# Mutations in a minibinder against a DinB-like protein

The target was a DinB-like domain-containing protein from Chloroflexota.

Target sequence: MSATETGLSALERNWGMVDRALEDLDDAQIGAQPNEDSNSMGWLLFHMTRIVDRFVHTWCQDAPQLWAKNGWHQRFGLDDDANNTGQGWTKEQVAAWQLPAKESLLGYYEEVKAAAREYIGALSAAEFERELNIPPRPVASIGSFLGVLVFDNCVHGGQIAYLRGYYKGMGWFL

Starting binder sequence: SYKEQYYIARDYILENAKTEEHRKLAEKMFEALYNKYDVENIDSDDKTEEQRKAFQLELMLFFSILEVLGVQ

Computed backbone of the complex, before any changes:
């Protein structure tokens, strides 16, 4: 199993977990914050999806993100800023943003997952080692940034899974 | 340069720290990295390419941990 296959396998396991966590939830449940200092499952899904779209398109391929290219930013009520992943948002910004309907959240998520499977699944060893210069981050290989992507997605997928169990109890995974 | 990468990453993290506690933690982590790799001289002929790559990797790990945790 290549390092690329290992990374994609980890992403797929996380995405499968997230899919099952959200499957039977409505908009209100997905948008619920456990308190004003914690992000909702919907916000976490938004963030996870945005960083995958940016990695696959902007960083690795110097290509437009699906966010702008397919008009998802309009459906989400946000500008087409390629770097707006939700990271750095204040509590006031989170509270002010109208979370889109589940259908929109999942529609974007499904398109981005498909693009990621295609790109990451086809990564050559040479491309895996190609270095990217993405300030303020230090210079690193695509493989190193894939590792960061896996880490970020799994952290936030774990937060979604925890919230799902918190609201609805055990039994959604097994 | 490798030294420039250090200061760019550090300054960004410190500037975007949301609390004084987070800023102090980040300062300690960057100070430890600075001392471990002798950052003022990291680009000099006295350092090997292996040392510079080890530094760059650890800088990337610090940056990504701090960046991901800042989403909370």
């Amino acid at each position: 199993m290549s390092a690329t296959e290992t990374g994609l396998s980890a992403l797929e396991r996380n995405w499968g977990m997230v899919d099952r966590a959200l499957e039977d939830l409505d908009d209100a449940q997905i948008g619920a914050q456990p308190n004003e200092d914690s992000n909702s499952m919907g916000w976490l899904l938004f963030h996870m999806t945005r960083i995958v779209d940016r990695f696959v398109h902007t960083w690795c391929q110097d290509a437009p993100q699906l966010w702008a290219k397919n008009g998802w930013h309009q459906r989400f009520g946000l500008d087409d800023d390629a770097n707006n992943t939700g990271q750095g948002w204040t509590k006031e910004q989170v509270a002010a943003w109208q979370l889109p309907a589940k259908e929109s959240l999942l529609g974007y998520y499904e398109e981005v997952k498909a693009a990621a499977r295609e790109y990451i699944g086809a990564l050559s060893a040479a491309e895996f080692e190609r270095e990217l210069n993405i300030p303020p981050r230090p210079v690193a290989s695509i493989g190193s940034f894939l590792g960061v992507l896996v880490f970020d997605n799994c952290v936030h997928g774990g937060q979604i899974a925890y919230l799902r169990g918190y609201y609805k109890g055990m039994g959604w995974f097994l | 340069s490798y030294k420039e990468q250090y200061y760019i990453a550090r300054d960004y993290i410190l500037e975007n720290a949301k609390t004084e506690e987070h800023r102090k933690l980040a300062e300690k982590m960057f100070e430890a990295l600075y001392n471990k790799y002798d950052v003022e001289n990291i680009d000099s002929d006295d350092k090997t390419e292996e040392q510079r790559k080890a530094f760059q990797l650890e800088l990337m790990l610090f940056f990504s941990i701090l960046e991901v945790l800042g989403v909370q």

All structures and effects on binding described here were computed, not measured.

## Trial 1: glutamine 56 to arginine, methionine 60 to phenylalanine

The variant combining glutamine 56 to arginine with methionine 60 to phenylalanine was predicted to bind more tightly than the starting design. Both positions lay in the binder's third helix.

Gln56 had simply rested against target Val139. Arg56 kept that contact, hydrogen-bonded to the Val139 backbone and formed a salt bridge with target Glu131, which binder Lys53 gave up. Met60 had touched target Pro138, Ala140 and Phe145, while Phe60 also reached Ser144 and Val148, plausibly filling this largely nonpolar patch better. Either mutation could have supplied the gain, and both entered the parent sequence, the best design so far.

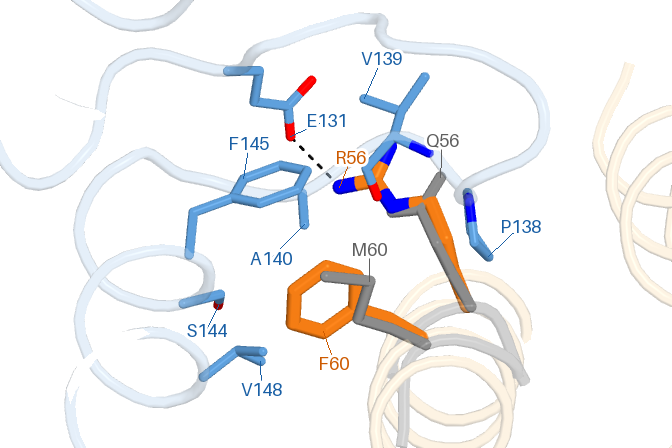
Positions 56 and 60 mutated to arginine and phenylalanine near target Glu131, Val139 and Phe145, with old side chains gray, new ones orange and target residues blue. The close-ups each come from a single predicted structure, whose polar contacts are dashed; the text follows the consensus of the predictions, so the two can differ.

## Trial 2: phenylalanine 60 to tyrosine

When phenylalanine 60 was changed to tyrosine, predicted binding fell sharply. Tyr60 kept the same target neighbors and added hydrogen bonds to the backbone of Ser144 and Phe145. Burying a hydroxyl means stripping away its water, and the new bonds may not have repaid that cost in a snug, nonpolar site. Phe60 was retained.

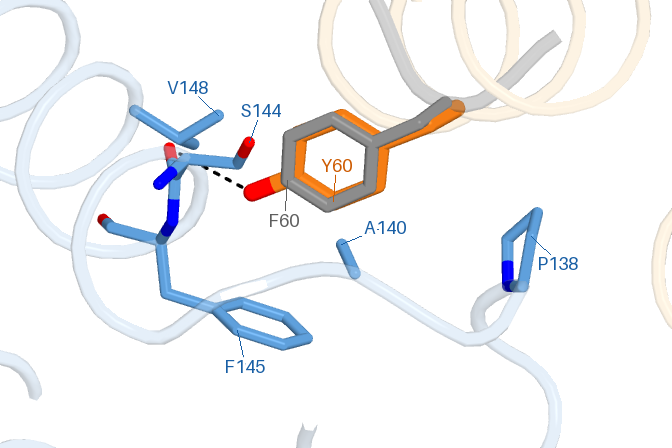
Phenylalanine 60 to tyrosine, with target Pro138, Ser144, Phe145 and Val148.

## Trial 3: valine 71 to serine, glutamine 72 to leucine

As for valine 71 to serine together with glutamine 72 to leucine, modelled binding improved over the parent sequence. Val71, at the end of the third helix, had lain against target Trp43, His47, Gln87 and His156. Ser71 stayed against His47 and hydrogen-bonded to His156 through both side chain and backbone.

At the binder's terminus, Leu72 preserved the backbone hydrogen bond from Gln72 to target Asn39 and took over a contact with target Val155 from binder Val68. A hydroxyl beside histidines and a leucine beside a valine were both reasonable matches, though their contributions could not be separated. Both were carried forward.

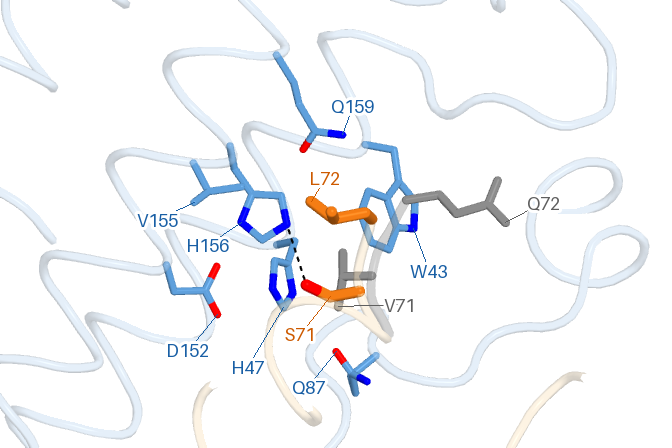
Valine 71 to serine and glutamine 72 to leucine, with target His47, Val155 and His156.

## Trial 4: leucine 59 to methionine, serine 71 to aspartate

Leucine 59 to methionine with serine 71 to aspartate was flagged for a predicted loss of affinity. In the third helix, Met59 touched target Pro138 as leucine had. Asp71 exchanged the bonds to target His156 for bonds to His47 and Asn39 and lay against Trp43 and Gln87, while binder Leu72 lost its own bond to Asn39. The new carboxylate also sat close to target Asp152, making charge repulsion a plausible cause. Neither mutation was kept.

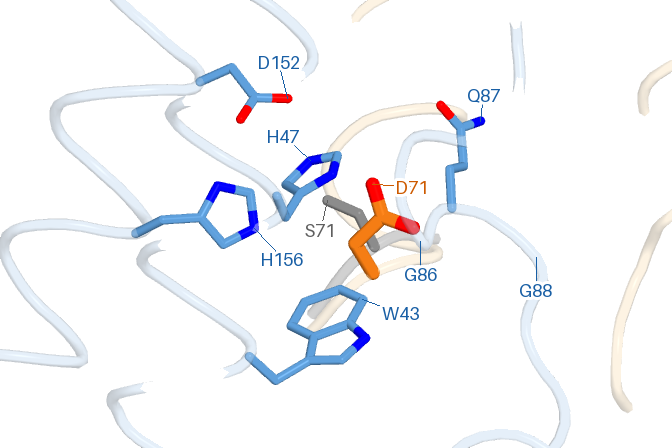
Serine 71 to aspartate, with target His47, Asp152 and His156.

## Trial 5: phenylalanine 63 to tryptophan

In the computational screen, phenylalanine 63 to tryptophan weakened binding. Both rings lay along the target loop of Pro136, Arg137 and Pro138. Farther along the third helix, however, binder Ser71 shifted its backbone bond from target His156 to Gln87, and Leu72 left target Val155. The larger ring may have displaced the helix end, and Phe63 stayed.

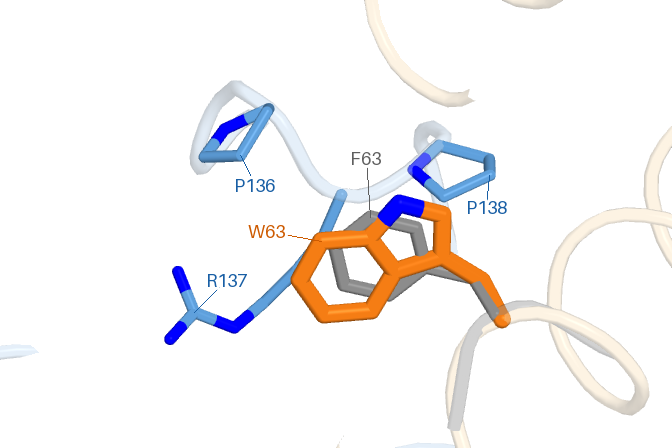
Phenylalanine 63 to tryptophan, with target Pro136, Arg137 and Pro138.

## Trial 6: leucine 57 to methionine, leucine 72 to lysine

The variant carrying leucine 57 to methionine and leucine 72 to lysine was expected to bind less tightly than the parent sequence. Either residue at position 57, in the third helix, only grazed target Ser144. Lys72 lay against target Gln159, giving up leucine's contacts with Val155 and Asn39, and binder Ser71 lost its backbone bond to target His156. These changes pointed to the terminus as the likelier cause. The pair was dropped.

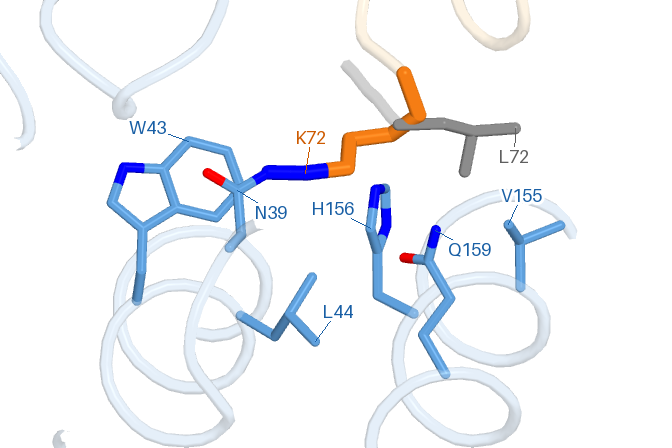
Leucine 72 to lysine, with target Asn39, Val155 and Gln159.

## Trial 7: tyrosine 12 to leucine, arginine 56 to valine

When tyrosine 12 to leucine and arginine 56 to valine were applied, computed binding dropped steeply. Tyr12, in the first helix, had rested on target Pro136, and Arg56 had engaged target Glu131 and Val139. The variant could not be placed reliably on the target, so its contacts were unknown. Valine could not supply arginine's salt bridge or side-chain hydrogen bond, but losing the Tyr12 ring may also have mattered. Both mutations were discarded.

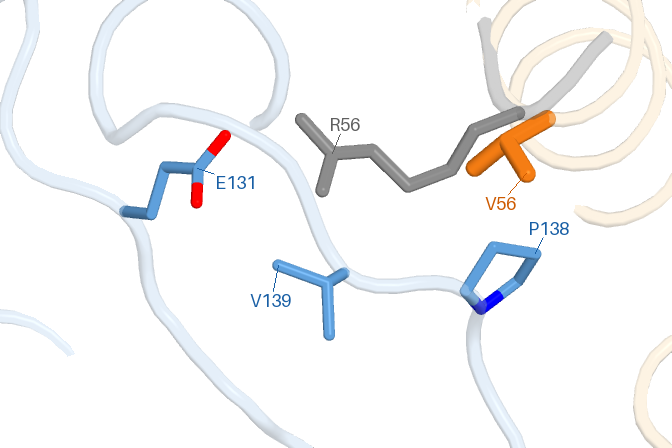
Arginine 56 to valine, with target Glu131, Pro138 and Val139.

## Trial 8: tyrosine 12 to histidine, phenylalanine 63 to glutamate

With tyrosine 12 to histidine and phenylalanine 63 to glutamate, predicted binding became much worse. His12 still touched target Pro136. Glu63 remained against target Arg137 and Pro138 but lost Pro136, and it formed no salt bridge with the arginine. Aromatic faces stack well on proline rings, so replacing one with a carboxylate was probably costly, although His12 may have contributed. The parent sequence stood.

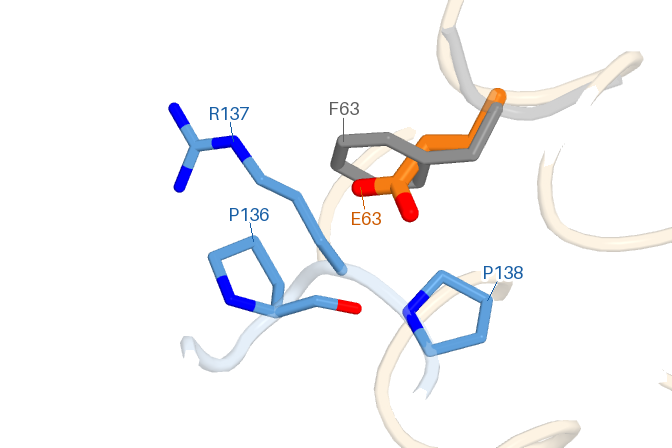
Phenylalanine 63 to glutamate, with target Pro136, Arg137 and Pro138.

## Trial 9: phenylalanine 63 to lysine

Phenylalanine 63 to lysine was flagged for a large predicted loss of affinity. No dependable binding arrangement emerged, but this single mutation showed how much the model relied on position 63. Lysine offered no flat face for target Pro136 and Pro138 and may have been repelled by Arg137. It was not adopted.

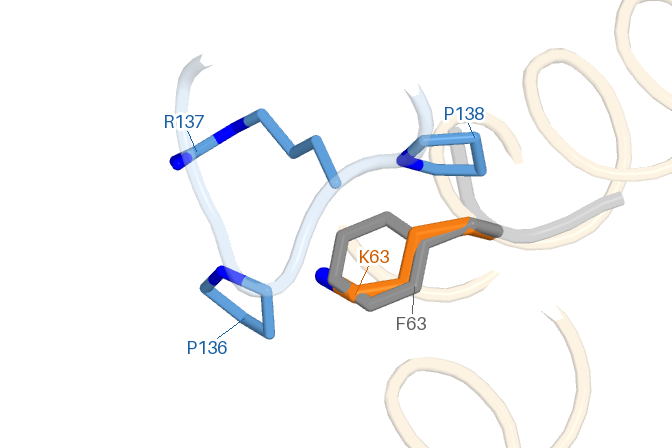
Phenylalanine 63 to lysine, with target Pro136, Arg137 and Pro138.

## Trial 10: isoleucine 65 to serine, glutamate 67 to serine

Isoleucine 65 to serine with glutamate 67 to serine was predicted to weaken binding greatly. Both lay in the third helix. Ile65 had touched target Phe151 in the starting design, but neither it in the parent sequence nor Ser65 made lasting contact. Glu67 had formed a salt bridge with target Arg137 and a backbone hydrogen bond to Gln87, and Ser67 kept neither. That loss was the visible explanation, though two serines could also have destabilized the helix. Neither was retained.

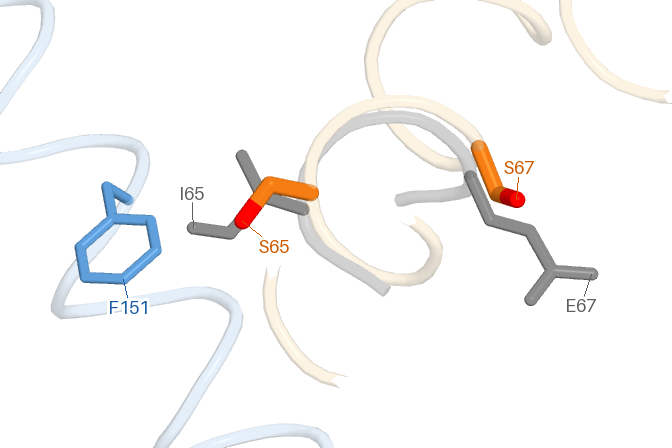
Isoleucine 65 and glutamate 67 to serine, with target Phe151 and the old binder laid onto the new pose.

## Trial 11: leucine 59 to phenylalanine, phenylalanine 63 to leucine

The variant pairing leucine 59 to phenylalanine with phenylalanine 63 to leucine was expected to bind far less tightly than the parent sequence. Leu59 and Phe63, a helical turn apart, had shared target Pro138. Swapping them preserved composition but left the binder's placement uncertain. Hydrophobicity alone was apparently insufficient, and the position of the ring seemed to matter. The swap was set aside.

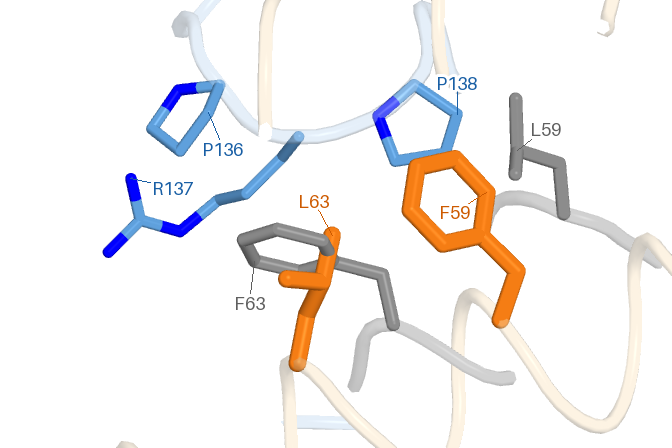
Leucine 59 to phenylalanine and phenylalanine 63 to leucine, with target Pro136, Arg137 and Pro138.

## Trial 12: leucine 57 to aspartate, leucine 72 to glutamine

When leucine 57 to aspartate and leucine 72 to glutamine were introduced, modelled binding went down. Asp57 lost leucine's marginal touch on target Ser144. Gln72 kept the backbone bond to target Asn39 but ceded Val155 to binder Val68. This fitted a preference for leucine at the terminus, although aspartate, a poor helix former, could have shared the blame. Both leucines stayed.

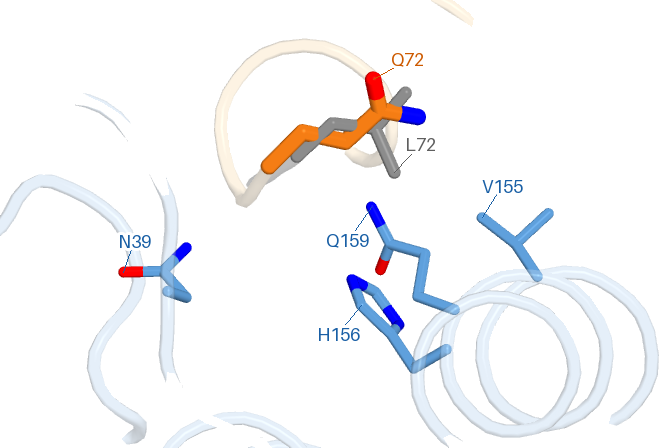
Leucine 72 to glutamine, with target Asn39, Val155 and His156.

## Trial 13: tyrosine 12 to tryptophan, serine 64 to asparagine

For tyrosine 12 to tryptophan with serine 64 to asparagine, predicted binding got worse. Trp12 kept the contact with target Pro136, and Asn64, in the third helix, kept that with Val148. Binder Ser71 lost its backbone bond to target His156, however, and Leu72 left Val155. Added bulk at either site may have shifted the binder, and the pair was not kept.

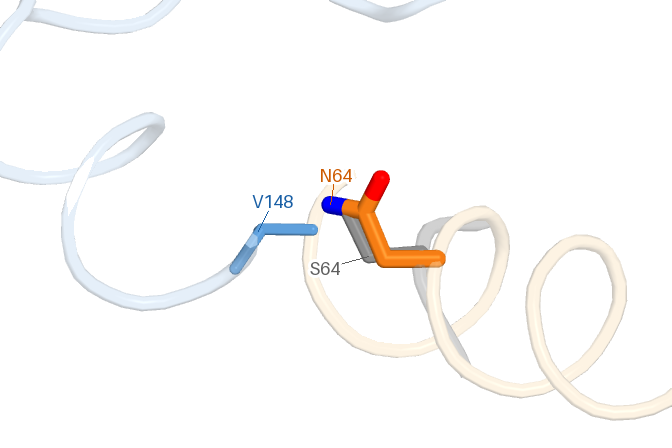
Serine 64 to asparagine, with target Val148.

## Trial 14: isoleucine 8 to phenylalanine, phenylalanine 60 to tryptophan

Isoleucine 8 to phenylalanine with phenylalanine 60 to tryptophan was flagged for a severe drop in computed affinity. In the first helix, Phe8 only brushed target Pro136, where isoleucine had sat firmly. Trp60 lost target Pro138 while keeping its other neighbors. Binder Arg56 also lost its bond to the target Val139 backbone, and Ser71 its backbone bond to target His156. One or both rings were probably too large, and neither was carried forward.

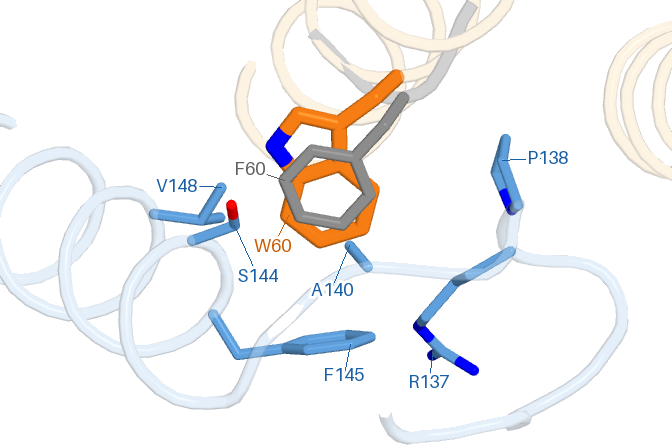
Phenylalanine 60 to tryptophan, with target Pro138, Ala140, Phe145 and Val148.

## Trial 15: arginine 56 to lysine, glutamate 67 to aspartate

In the computational screen, arginine 56 to lysine with glutamate 67 to aspartate weakened binding. Lys56 maintained the salt bridge to target Glu131 but lost all contact with Val139. Asp67 kept the backbone bond to target Gln87 and added a side-chain bond there, but no longer reached Arg137. Both charges were conserved, suggesting that length and shape mattered at one or both positions. The parent sequence was unchanged.

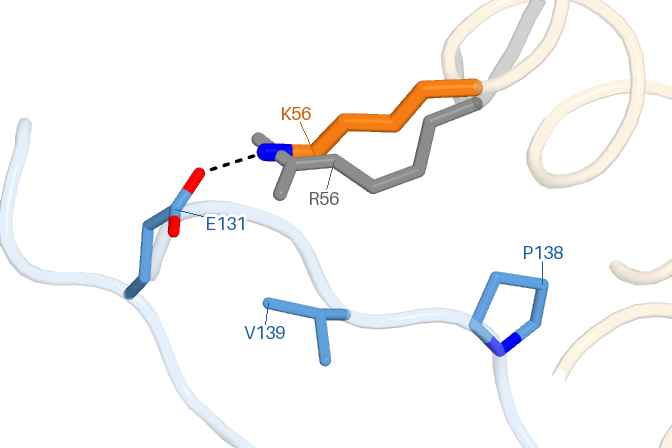
Arginine 56 to lysine, with target Glu131, Pro138 and Val139.

## Trial 16: isoleucine 65 to tryptophan

Taken alone, isoleucine 65 to tryptophan was predicted to give tighter binding than the parent sequence. Neither residue touched the target consistently, so the contacts did not explain the gain. The mutation was kept.

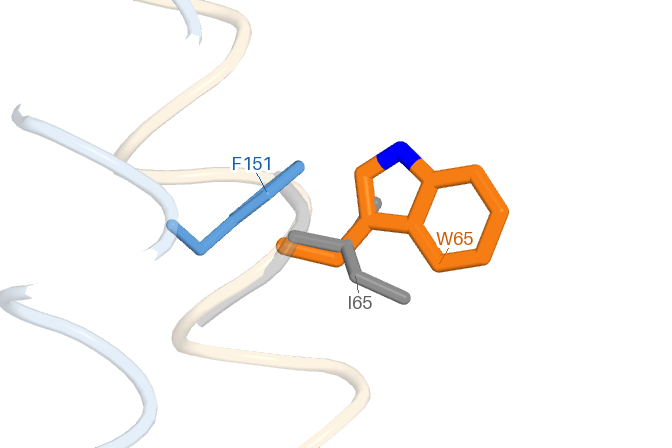
Isoleucine 65 to tryptophan, with target Phe151.

## The resulting design

The best design came from trial 16 and differed from the start by Arg56, Phe60, Trp65, Ser71 and Leu72. Its interface was modelled with confidence, and its predicted binding was far better than that of the starting design.

Final binder sequence: SYKEQYYIARDYILENAKTEEHRKLAEKMFEALYNKYDVENIDSDDKTEEQRKAFRLELFLFFSWLEVLGSL

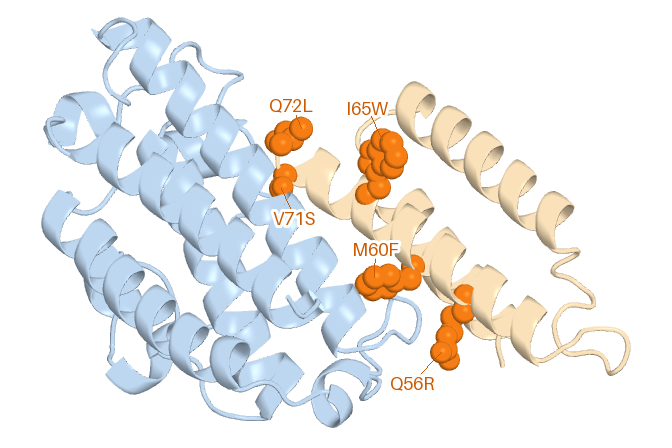
The whole final complex, with the target pale blue, the binder pale orange and side chains that differ from the start as orange spheres.

## What the predictions favored

The binder's third helix carried most of the interface. The clearest preferences were for phenylalanine at position 60, in the patch between target Pro138 and Val148, and at position 63, along the target loop from Pro136 to Pro138. Binder Ile8, Tyr12 and Leu59 covered the same prolines, while Gln5 bonded to the target Val139 backbone. Binder Ser64 and Val68 met target Val148 and Phe151, respectively.

On the evidence of paired mutations, the predictions also favored long charged side chains: arginine at 56 for target Glu131 and Val139, and glutamate at 67 for target Arg137. The terminus did best with a small, neutral hydroxyl at 71 for target His47 and His156, and leucine at 72 for target Val155. Tryptophan was favored at 65 without an evident interface role.

The changes to avoid, by these predictions, were larger or more polar rings at 60, charge or extra bulk at 63, shorter side chains at 56 and 67, and probably a carboxylate at 71 beside target Asp152.